# Reading a nanobody interface swap by swap

The starting design is a 126-residue nanobody (VHH) with no dependable predicted position on its target, a DUF5062 domain-containing protein from Pseudomonadota. All structures and binding outcomes here are computer predictions, not measurements.

Target sequence: MSKLPNEAELFKKALQVGAVYAKKRAYGEIEETDSVKLKVEFIYKVLVEDKLIQPLAKENISDPNMRHKLALWLSRQLPEGHALLKE

Starting nanobody: EVQLVESGGGLVQPGGSLRLSCAASGFLLEDNRAIHWVRRAPGKGEELVARLYITIDVTYYADSVKGRFTISADISKNTAYLQMNSLRVEDTAVYYCARPDGYSGSSSRLEYLDHWGQGTLVTVSS

Folding the sequences together gives this model.
């Protein structure tokens, strides 16, 4: 997958926005002390379940690929001209 | 009317296996955000052993049980399970299943778990 501009920051925000979304949708809450890998799996599966992202093919499921999908999901929600969309 | 009933405990030798069941009534497991297994060893407080986010099949395990225990659910039977393998003396405890408080949302903290079963005793001894 192609790397996004500011992908690390987009991913970080995707976890934050995704956790709020999951709580509102009654999927549950992750704990502050939960590992980043658990947080990624949780948010990824919530977004797939609600059909907000297309799932990765089974052979491509990995922590780096899930992080990229979350970053991409967040980038699509930002207004045109947002600083995080700039190279 | 919400009830959780644990079963499957017993006496087992170290290295053995047990499967605990948690039969739910008064609510559907598929409508519940998460189900938990918690244990209390003699003279000790509660330890969160495992947590399952039922709809999305995401799991958490305490470091003390990772690789040995597996949480699962069968929504057609409205029952959660804890498969315990490679049991150790330190696993001796009363095991409870529990769910979070409806008003506190889907928090997984022990202090927000509001429905608990009566527990099932697991004794691991030679």
């Amino acid at each position: 997958m192609s790397k996004l501009p500011n992908e690390a920051e987009l991913f970080k925000k995707a976890l934050q926005v995704g956790a709020v979304y999951a709580k509102k949708r009654a999927y549950g809450e992750i704990e502050e002390t939960d590992s980043v890998k658990l947080k990624v799996e949780f948010i990824y599966k919530v977004l797939v379940e609600d059909k907000l992202i297309q799932p990765l093919a089974k052979e491509n499921i990995s922590d780096p690929n899930m992080r990229h999908k979350l970053a991409l999901w967040l980038s699509r929600q930002l207004p045109e001209g947002h600083a995080l969309l700039k190279e | 009317e919400v009830q959780l009933v644990e079963s499957g405990g017993g006496l087992v030798q170290p290295g053995g296996s047990l499967r605990l069941s948690c039969a739910a009534s008064g609510f559907l497991l598929e409508d519940n955000r998460a189900i938990h297994w918690v244990r209390r060893a003699p003279g000790k407080g509660e330890e969160l052993v495992a947590r399952l986010y039922i709809t999305i099949d995401v799991t958490y395990y305490a470091d003390s049980v990772k690789g040995r225990f597996t949480i699962s659910a069968d929504i057609s039977k409205n029952t959660a399970y804890l498969q315990m393998n490679s049991l150790r003396v330190e696993d001796t405890a009363v095991y409870y299943c529990a769910r979070p408080d409806g008003y506190s949302g889907s928090s997984s903290r022990l202090e927000y778990l509001d429905h608990w079963g009566q527990g099932t005793l697991v004794t691991v001894s030679s």

Residues are numbered sequentially along each chain, not by an antibody scheme, and CDR1, CDR2 and CDR3 are the nanobody's binding loops. Each mutant is built on and compared with the template, meaning the best design so far. Its swaps are dropped unless it becomes the new template.

## R33Q and V58F

In what direction, if any, would R33Q and V58F move binding?

Result: Downward, in the prediction. The binder loses a positive charge in CDR1 and gains an aromatic ring in CDR2. Neither design can be placed reliably, so contacts cannot explain the decline.

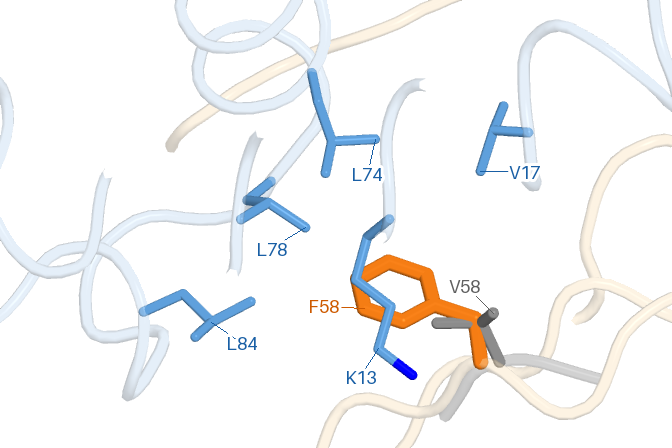
Overlay of V58F near target Lys13, Val17, Leu74 and Leu78, with the old side chain gray, the new one orange and target residues blue. Each close-up shows one of several predicted models, with close polar atoms joined by dashes; a bond that most other predictions lack is treated as absent in the text.

## R33M and Y53L

Is the R33M, Y53L mutant an upgrade or a downgrade?

Result: A predicted downgrade. Greasy, nonaromatic side chains replace a CDR1 arginine and a CDR2 tyrosine. The binder still finds no settled position from which to read a cause.

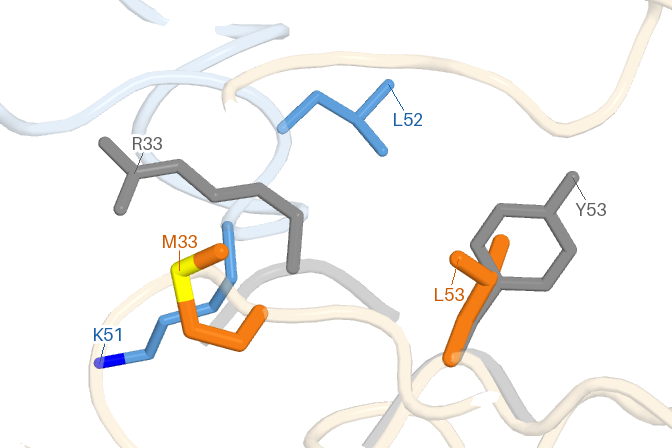
Overlay of Y53L and R33M near target Lys51 and Leu52.

## V58E, S106K and S108H

Are V58E, S106K and S108H tolerated without loss of affinity?

Result: No, predicted affinity is lost. CDR2 takes on a negative charge, and two small CDR3 serines become larger, basic residues. Placement remains uncertain, as does the reason.

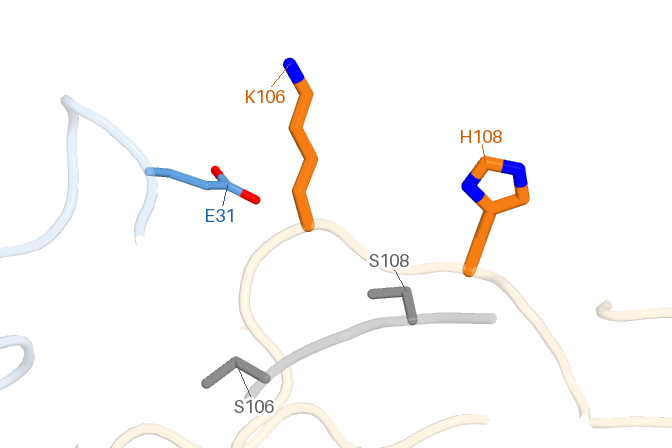
Overlay of S106K and S108H near target Glu31.

## S106D and R109N

Is the S106D, R109N mutant predicted to be the better binder?

Result: No, predicted worse. Both swaps make CDR3 more negative, by adding an acid and removing a base. Without a trustworthy complex, no interaction can be blamed.

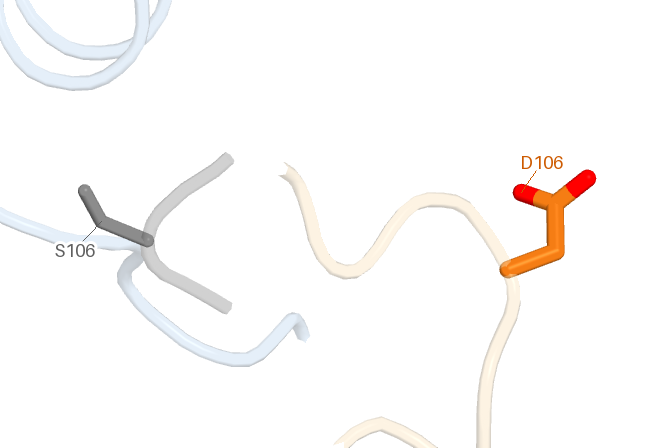
Overlay of S106D, with no target residue close enough to draw.

## R51Y and R109K

Which way, if any, would R51Y and R109K move binding?

Result: Downward, as computed. A CDR2 arginine becomes a neutral aromatic, while the CDR3 swap keeps its positive charge. There are still no reliable contacts to interpret, and the starting design remains the template.

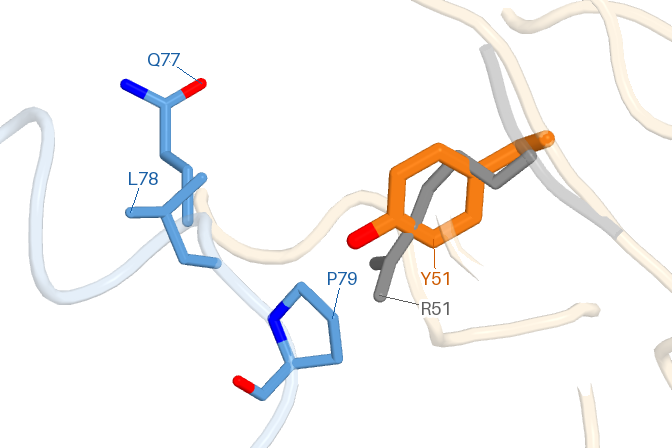
Overlay of R51Y near target Gln77, Leu78 and Pro79.

## T55R and S106Y

For binding, is the T55R, S106Y mutant an upgrade or a downgrade?

Result: A predicted upgrade, and the new template. The binder now has a defined position. In CDR2, Arg55 hydrogen-bonds to the backbone of target Arg25, despite their like charges, and both lies against and hydrogen-bonds to target Tyr27. In CDR3, Tyr106 rests on target Ala26, Gly28 and Glu29.

An exposed loop offers backbone groups to a long hydrogen-bond donor, and glycine leaves room for a ring to approach. Either feature could help seat the binder, but the swaps arrive together and cannot be credited separately.

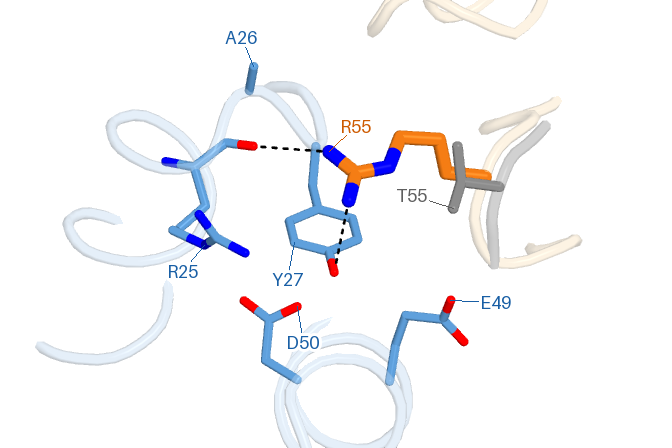
T55R with target Arg25, Ala26, Tyr27, Glu49 and Asp50.

## N32V and I56V

Are N32V and I56V tolerated without loss of affinity?

Result: No, modelled affinity falls. In CDR1, Asn32 leans on target Ala26, whereas Val32 holds no lasting contact. In CDR2, the shorter Val56 keeps target Tyr27, Phe42, Lys45 and Val46 but no longer reaches Glu49.

Elsewhere, binder Arg33 settles against target Ala26, and binder Arg55 hydrogen-bonds to that residue's backbone and escapes the charge of target Arg25. These gains apparently fail to offset the losses.

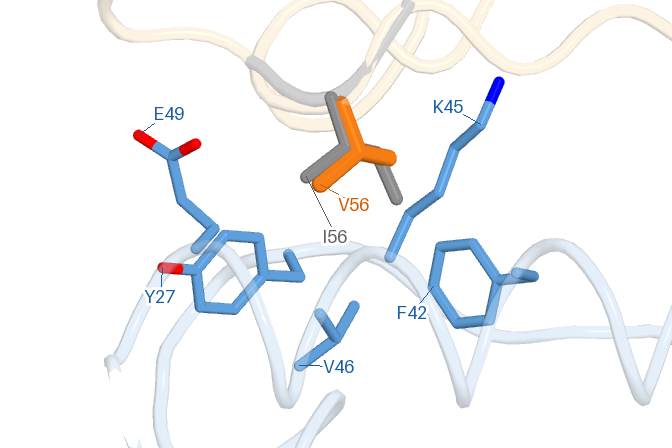
I56V with target Tyr27, Phe42, Lys45, Val46 and Glu49.

## I56V, S104R and L110I

Is the I56V, S104R, L110I mutant predicted to be the better binder?

Result: Yes, predicted better, and all three swaps enter the template. Binder Val56 again gives up target Glu49 while keeping the largely hydrophobic patch around Phe42. CDR3 positions 104 and 110 have no persistent target contact before or after.

The contacts do not explain the gain. Since I56V appears in both a losing and a winning mutant, its companion swaps seem to matter.

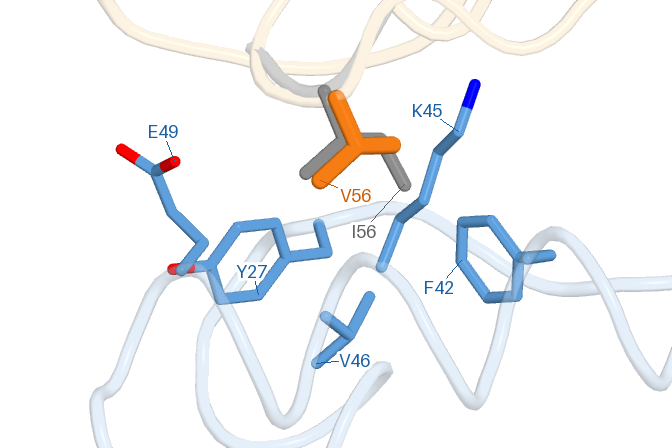
I56V among target Tyr27, Phe42, Lys45, Val46 and Glu49.

## R51A and Y53F

In what direction, if any, would R51A and Y53F move binding?

Result: Steeply downward, in the prediction, and the binder loses its defined position. In the template, binder Arg51 forms a salt bridge with target Asp34. Binder Tyr53 fits against target Gly28, Glu29 and Phe42 and hydrogen-bonds to the Glu29 backbone. Alanine removes the charge and phenylalanine the hydroxyl, suggesting that at least one of these polar groups anchors CDR2.

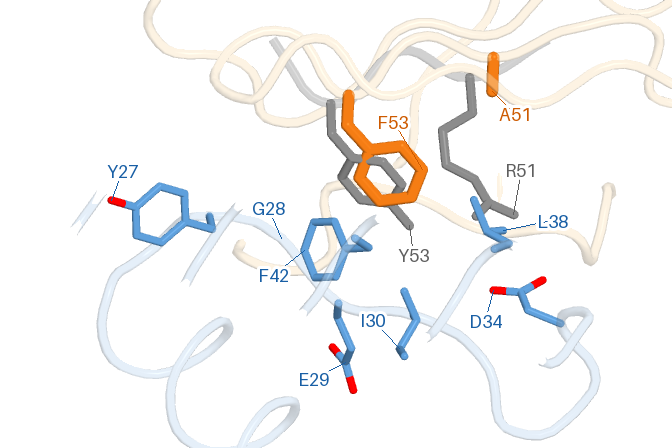
Y53F and R51A with target Gly28, Glu29, Asp34 and Phe42.

## R55H, R104Y and Y106R

Is the R55H, R104Y, Y106R mutant an upgrade or a downgrade?

Result: A large predicted downgrade. Binder His55 stays against target Tyr27 but lacks arginine's hydrogen bond to the target Arg25 backbone. In CDR3, Tyr104 just grazes target Lys23, and Arg106 brushes target Glu29 as lightly as Tyr106 does in this template.

Binder Arg109 gains a backbone hydrogen bond with target Glu31, without rescuing the mutant. Histidine's shorter reach is a plausible cause, though not an isolated one.

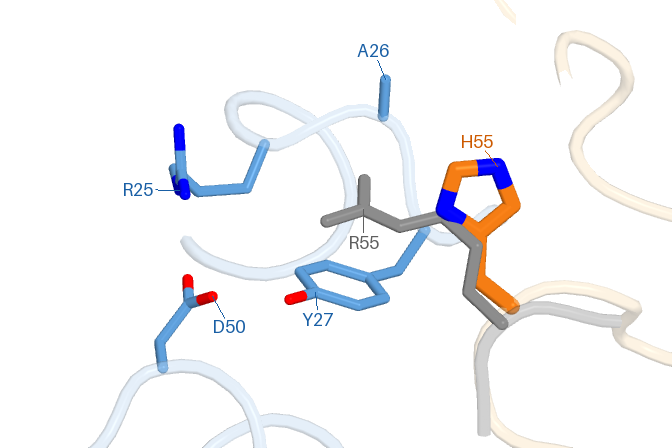
R55H with target Arg25, Ala26, Tyr27 and Asp50.

## V58W, G105T and R109Y

Are V58W, G105T and R109Y tolerated without loss of affinity?

Result: No, predicted affinity drops sharply, and no reliable placement survives. Binder Val58 nestles against Glu41, Phe42 and Lys45 on a target helix, where tryptophan may be too bulky. Binder Arg109 lies against target Glu31, so tyrosine removes a positive charge beside an acid. Binder Gly105 makes no stable contact, but threonine could restrict how CDR3 bends.

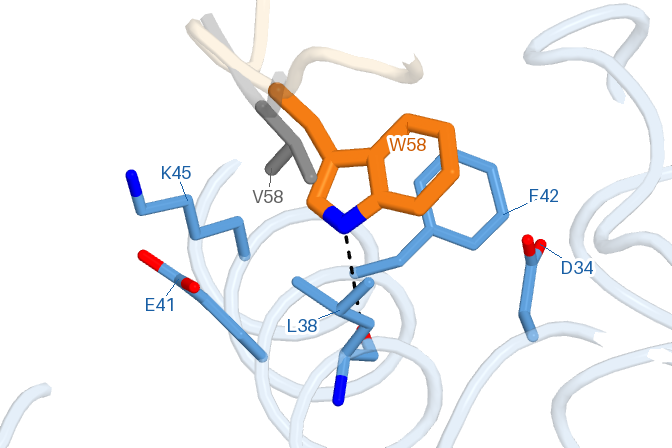
V58W with target Leu38, Glu41, Phe42 and Lys45.

## R33I, Y53R and S108Y

Is the R33I, Y53R, S108Y mutant predicted to bind better?

Result: No, predicted far worse, with its position unresolved. In the template, binder Arg33 only skims target Ala26 and Tyr27, while binder Ser108 makes a backbone hydrogen bond with target Glu31. Y53R puts a flexible, charged chain where a ring meets target Phe42. That looks costly, although the other swaps may contribute.

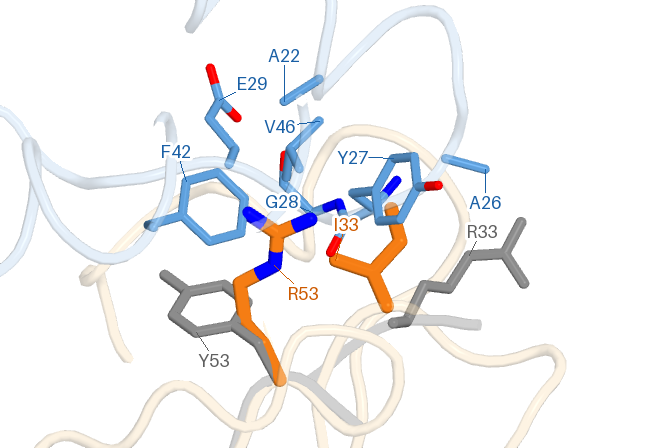
Y53R and R33I overlaid on the template's pose, with target Ala26, Tyr27, Gly28, Glu29 and Phe42.

## Y53T and R55M

Which way, if any, would Y53T and R55M move binding?

Result: Far downward, as computed, leaving no dependable complex. Threonine is probably too short to span target Glu29 and Phe42 as binder Tyr53 does. Methionine keeps much of the length of binder Arg55, but its side chain cannot donate a hydrogen bond to the target Arg25 backbone.

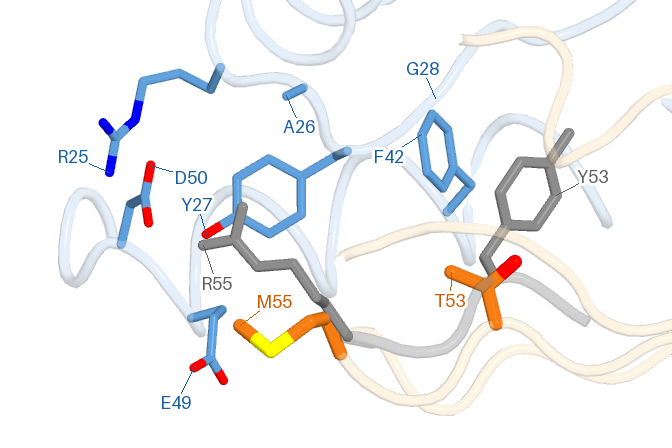
Y53T and R55M with target Arg25, Tyr27, Gly28 and Phe42.

## V56A and G105E

Is the V56A, G105E mutant an upgrade or a downgrade?

Result: A predicted downgrade. Binder Ala56 retains target Phe42 but loses Tyr27, Lys45 and Val46, suggesting that a methyl group is too small to cover this patch. Binder Asp57 picks up a backbone hydrogen bond with target Lys45. In CDR3, Glu105 has no lasting target contact, like the glycine before it, though an indirect effect is possible.

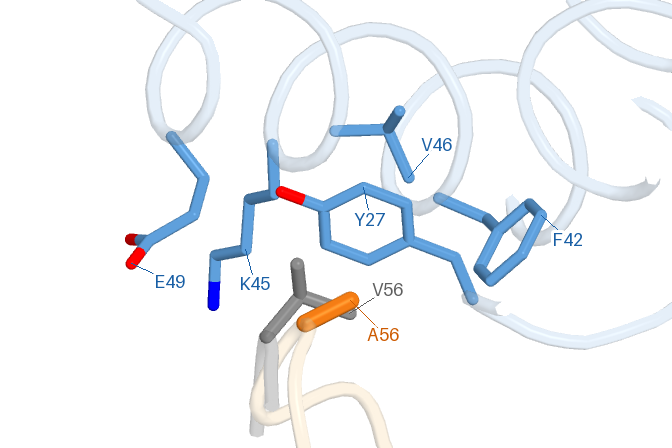
V56A with target Tyr27, Phe42, Lys45 and Val46.

## R51N, R55Y and V58W

Are R51N, R55Y and V58W tolerated without loss of affinity?

Result: No, much of the predicted affinity is lost, along with any clear placement. All three swaps alter CDR2 contacts. Asparagine cannot form the salt bridge with target Asp34, tyrosine may miss the target Arg25 backbone, and tryptophan may crowd the target helix at Phe42. Their separate costs are unknown.

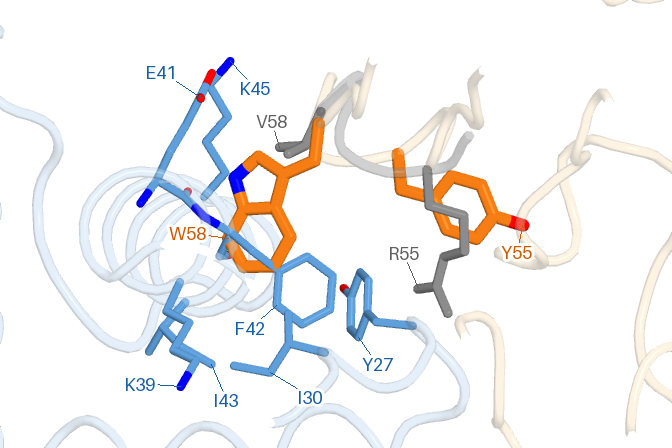
V58W and R55Y overlaid on the template's pose, with target Tyr27, Glu41, Phe42 and Lys45.

## Y53A, S107L and R109P

Is the Y53A, S107L, R109P mutant predicted to be the better binder?

Result: No, predicted far worse, and it cannot be placed with confidence. Alanine strips away the ring of binder Tyr53. In the template, binder Ser107 hydrogen-bonds to target Glu31 and makes a backbone hydrogen bond with Glu29, and leucine has no hydroxyl to offer Glu31. Proline removes the arginine lying against that same acid and may reshape CDR3.

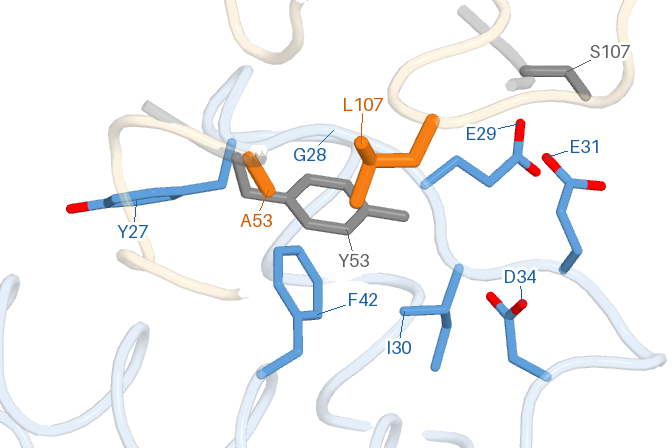
S107L and Y53A overlaid on the template's pose, with target Gly28, Glu29, Glu31 and Phe42.

## R55K and G105D

In what direction, if any, would R55K and G105D move binding?

Result: Downward, in the model. Binder Lys55 preserves the charge and the contact with target Tyr27, but not the hydrogen bond to the target Arg25 backbone. Together with the histidine mutant, this suggests that arginine's long, forked donor group matters more than charge alone. However, binder Asp105 now grazes target Glu29, so repulsion between acids could also contribute.

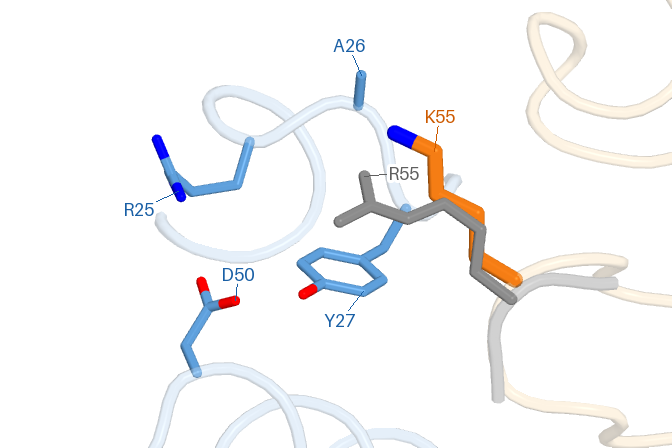
R55K with target Arg25, Ala26, Tyr27 and Asp50.

## R33N, R51G and Y106D

Is the R33N, R51G, Y106D mutant an upgrade or a downgrade?

Result: A large predicted downgrade, with no settled position. Binder Arg33 and Tyr106 touch the target only lightly in the template, but R51G deletes the salt bridge with target Asp34. All three swaps also make the binder more negative, probably a poor match for a target loop carrying Glu29, Glu31 and Asp34.

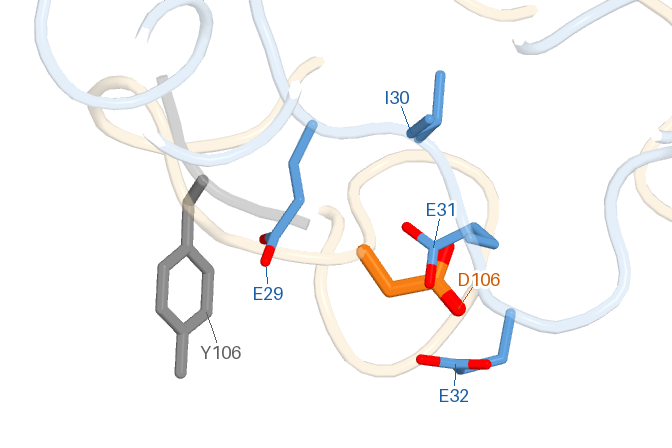
Y106D overlaid on the template's pose, with target Glu29, Ile30, Glu31 and Glu32.

## Y103E and Y112A

Are Y103E and Y112A tolerated without loss of affinity?

Result: Yes, and predicted affinity even improves, making this the template. Neither CDR3 position holds a lasting target contact before or after, so direct contacts do not explain the gain. Removing the bulky rings might let the loop settle differently, but that is conjecture.

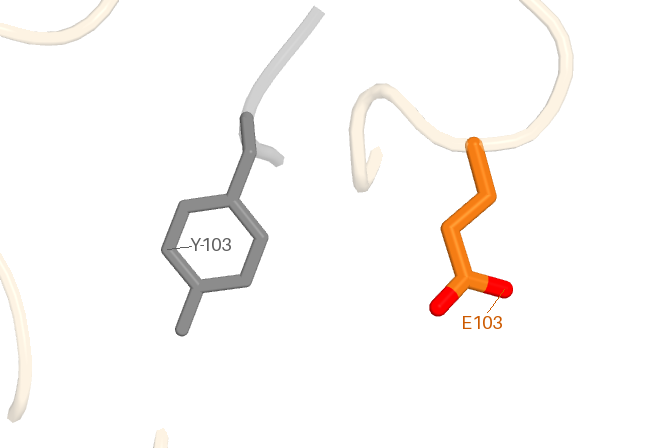
Overlay of Y103E, with no target residue close enough to draw.

## What this target wants from a binder

The best design overall carries T55R, I56V, Y103E, S104R, S106Y, L110I and Y112A. It is predicted to bind far better than the start, with moderate confidence in the modelled interface.

Final nanobody: EVQLVESGGGLVQPGGSLRLSCAASGFLLEDNRAIHWVRRAPGKGEELVARLYIRVDVTYYADSVKGRFTISADISKNTAYLQMNSLRVEDTAVYYCARPDGERGYSSRIEALDHWGQGTLVTVSS

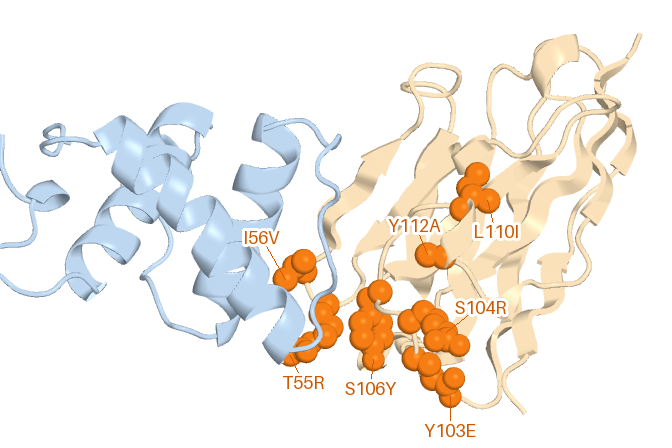
The whole final complex, with the target pale blue, the binder pale orange and side chains that differ from the start as orange spheres.

The predictions favor a CDR2 that grips both the target's loop and the neighboring helix. Toward the loop, they favor arginine at binder position 51 for the salt bridge with target Asp34, and tyrosine at 53 to link target Phe42 with the Glu29 backbone. Arginine at 55 reaches target Tyr27 and the Arg25 backbone. Toward the helix, they favor compact hydrophobic side chains, with binder Val56 and Val58 around target Phe42. Binder Tyr60, never varied, rests on target Leu38.

The other loops complete the predicted interface. Binder Arg33 lies along target Ala26 to Gly28, and binder Tyr106 meets target Glu29 through packing and a backbone hydrogen bond. The binder's small, polar Ser107 and Ser108 hydrogen-bond with target Glu31, the latter through a backbone bond.

The predictions disfavor mutants that remove the binder's charge at 51, replace Tyr53 or Arg55, shrink 56 to alanine, or put bulky residues at 58, 107 or 108. Acids at binder positions 105 and 106, near the target's acidic loop, also appear only in poorer mutants. Because every mutant combines swaps, each of these preferences is an inference from the pattern of predictions.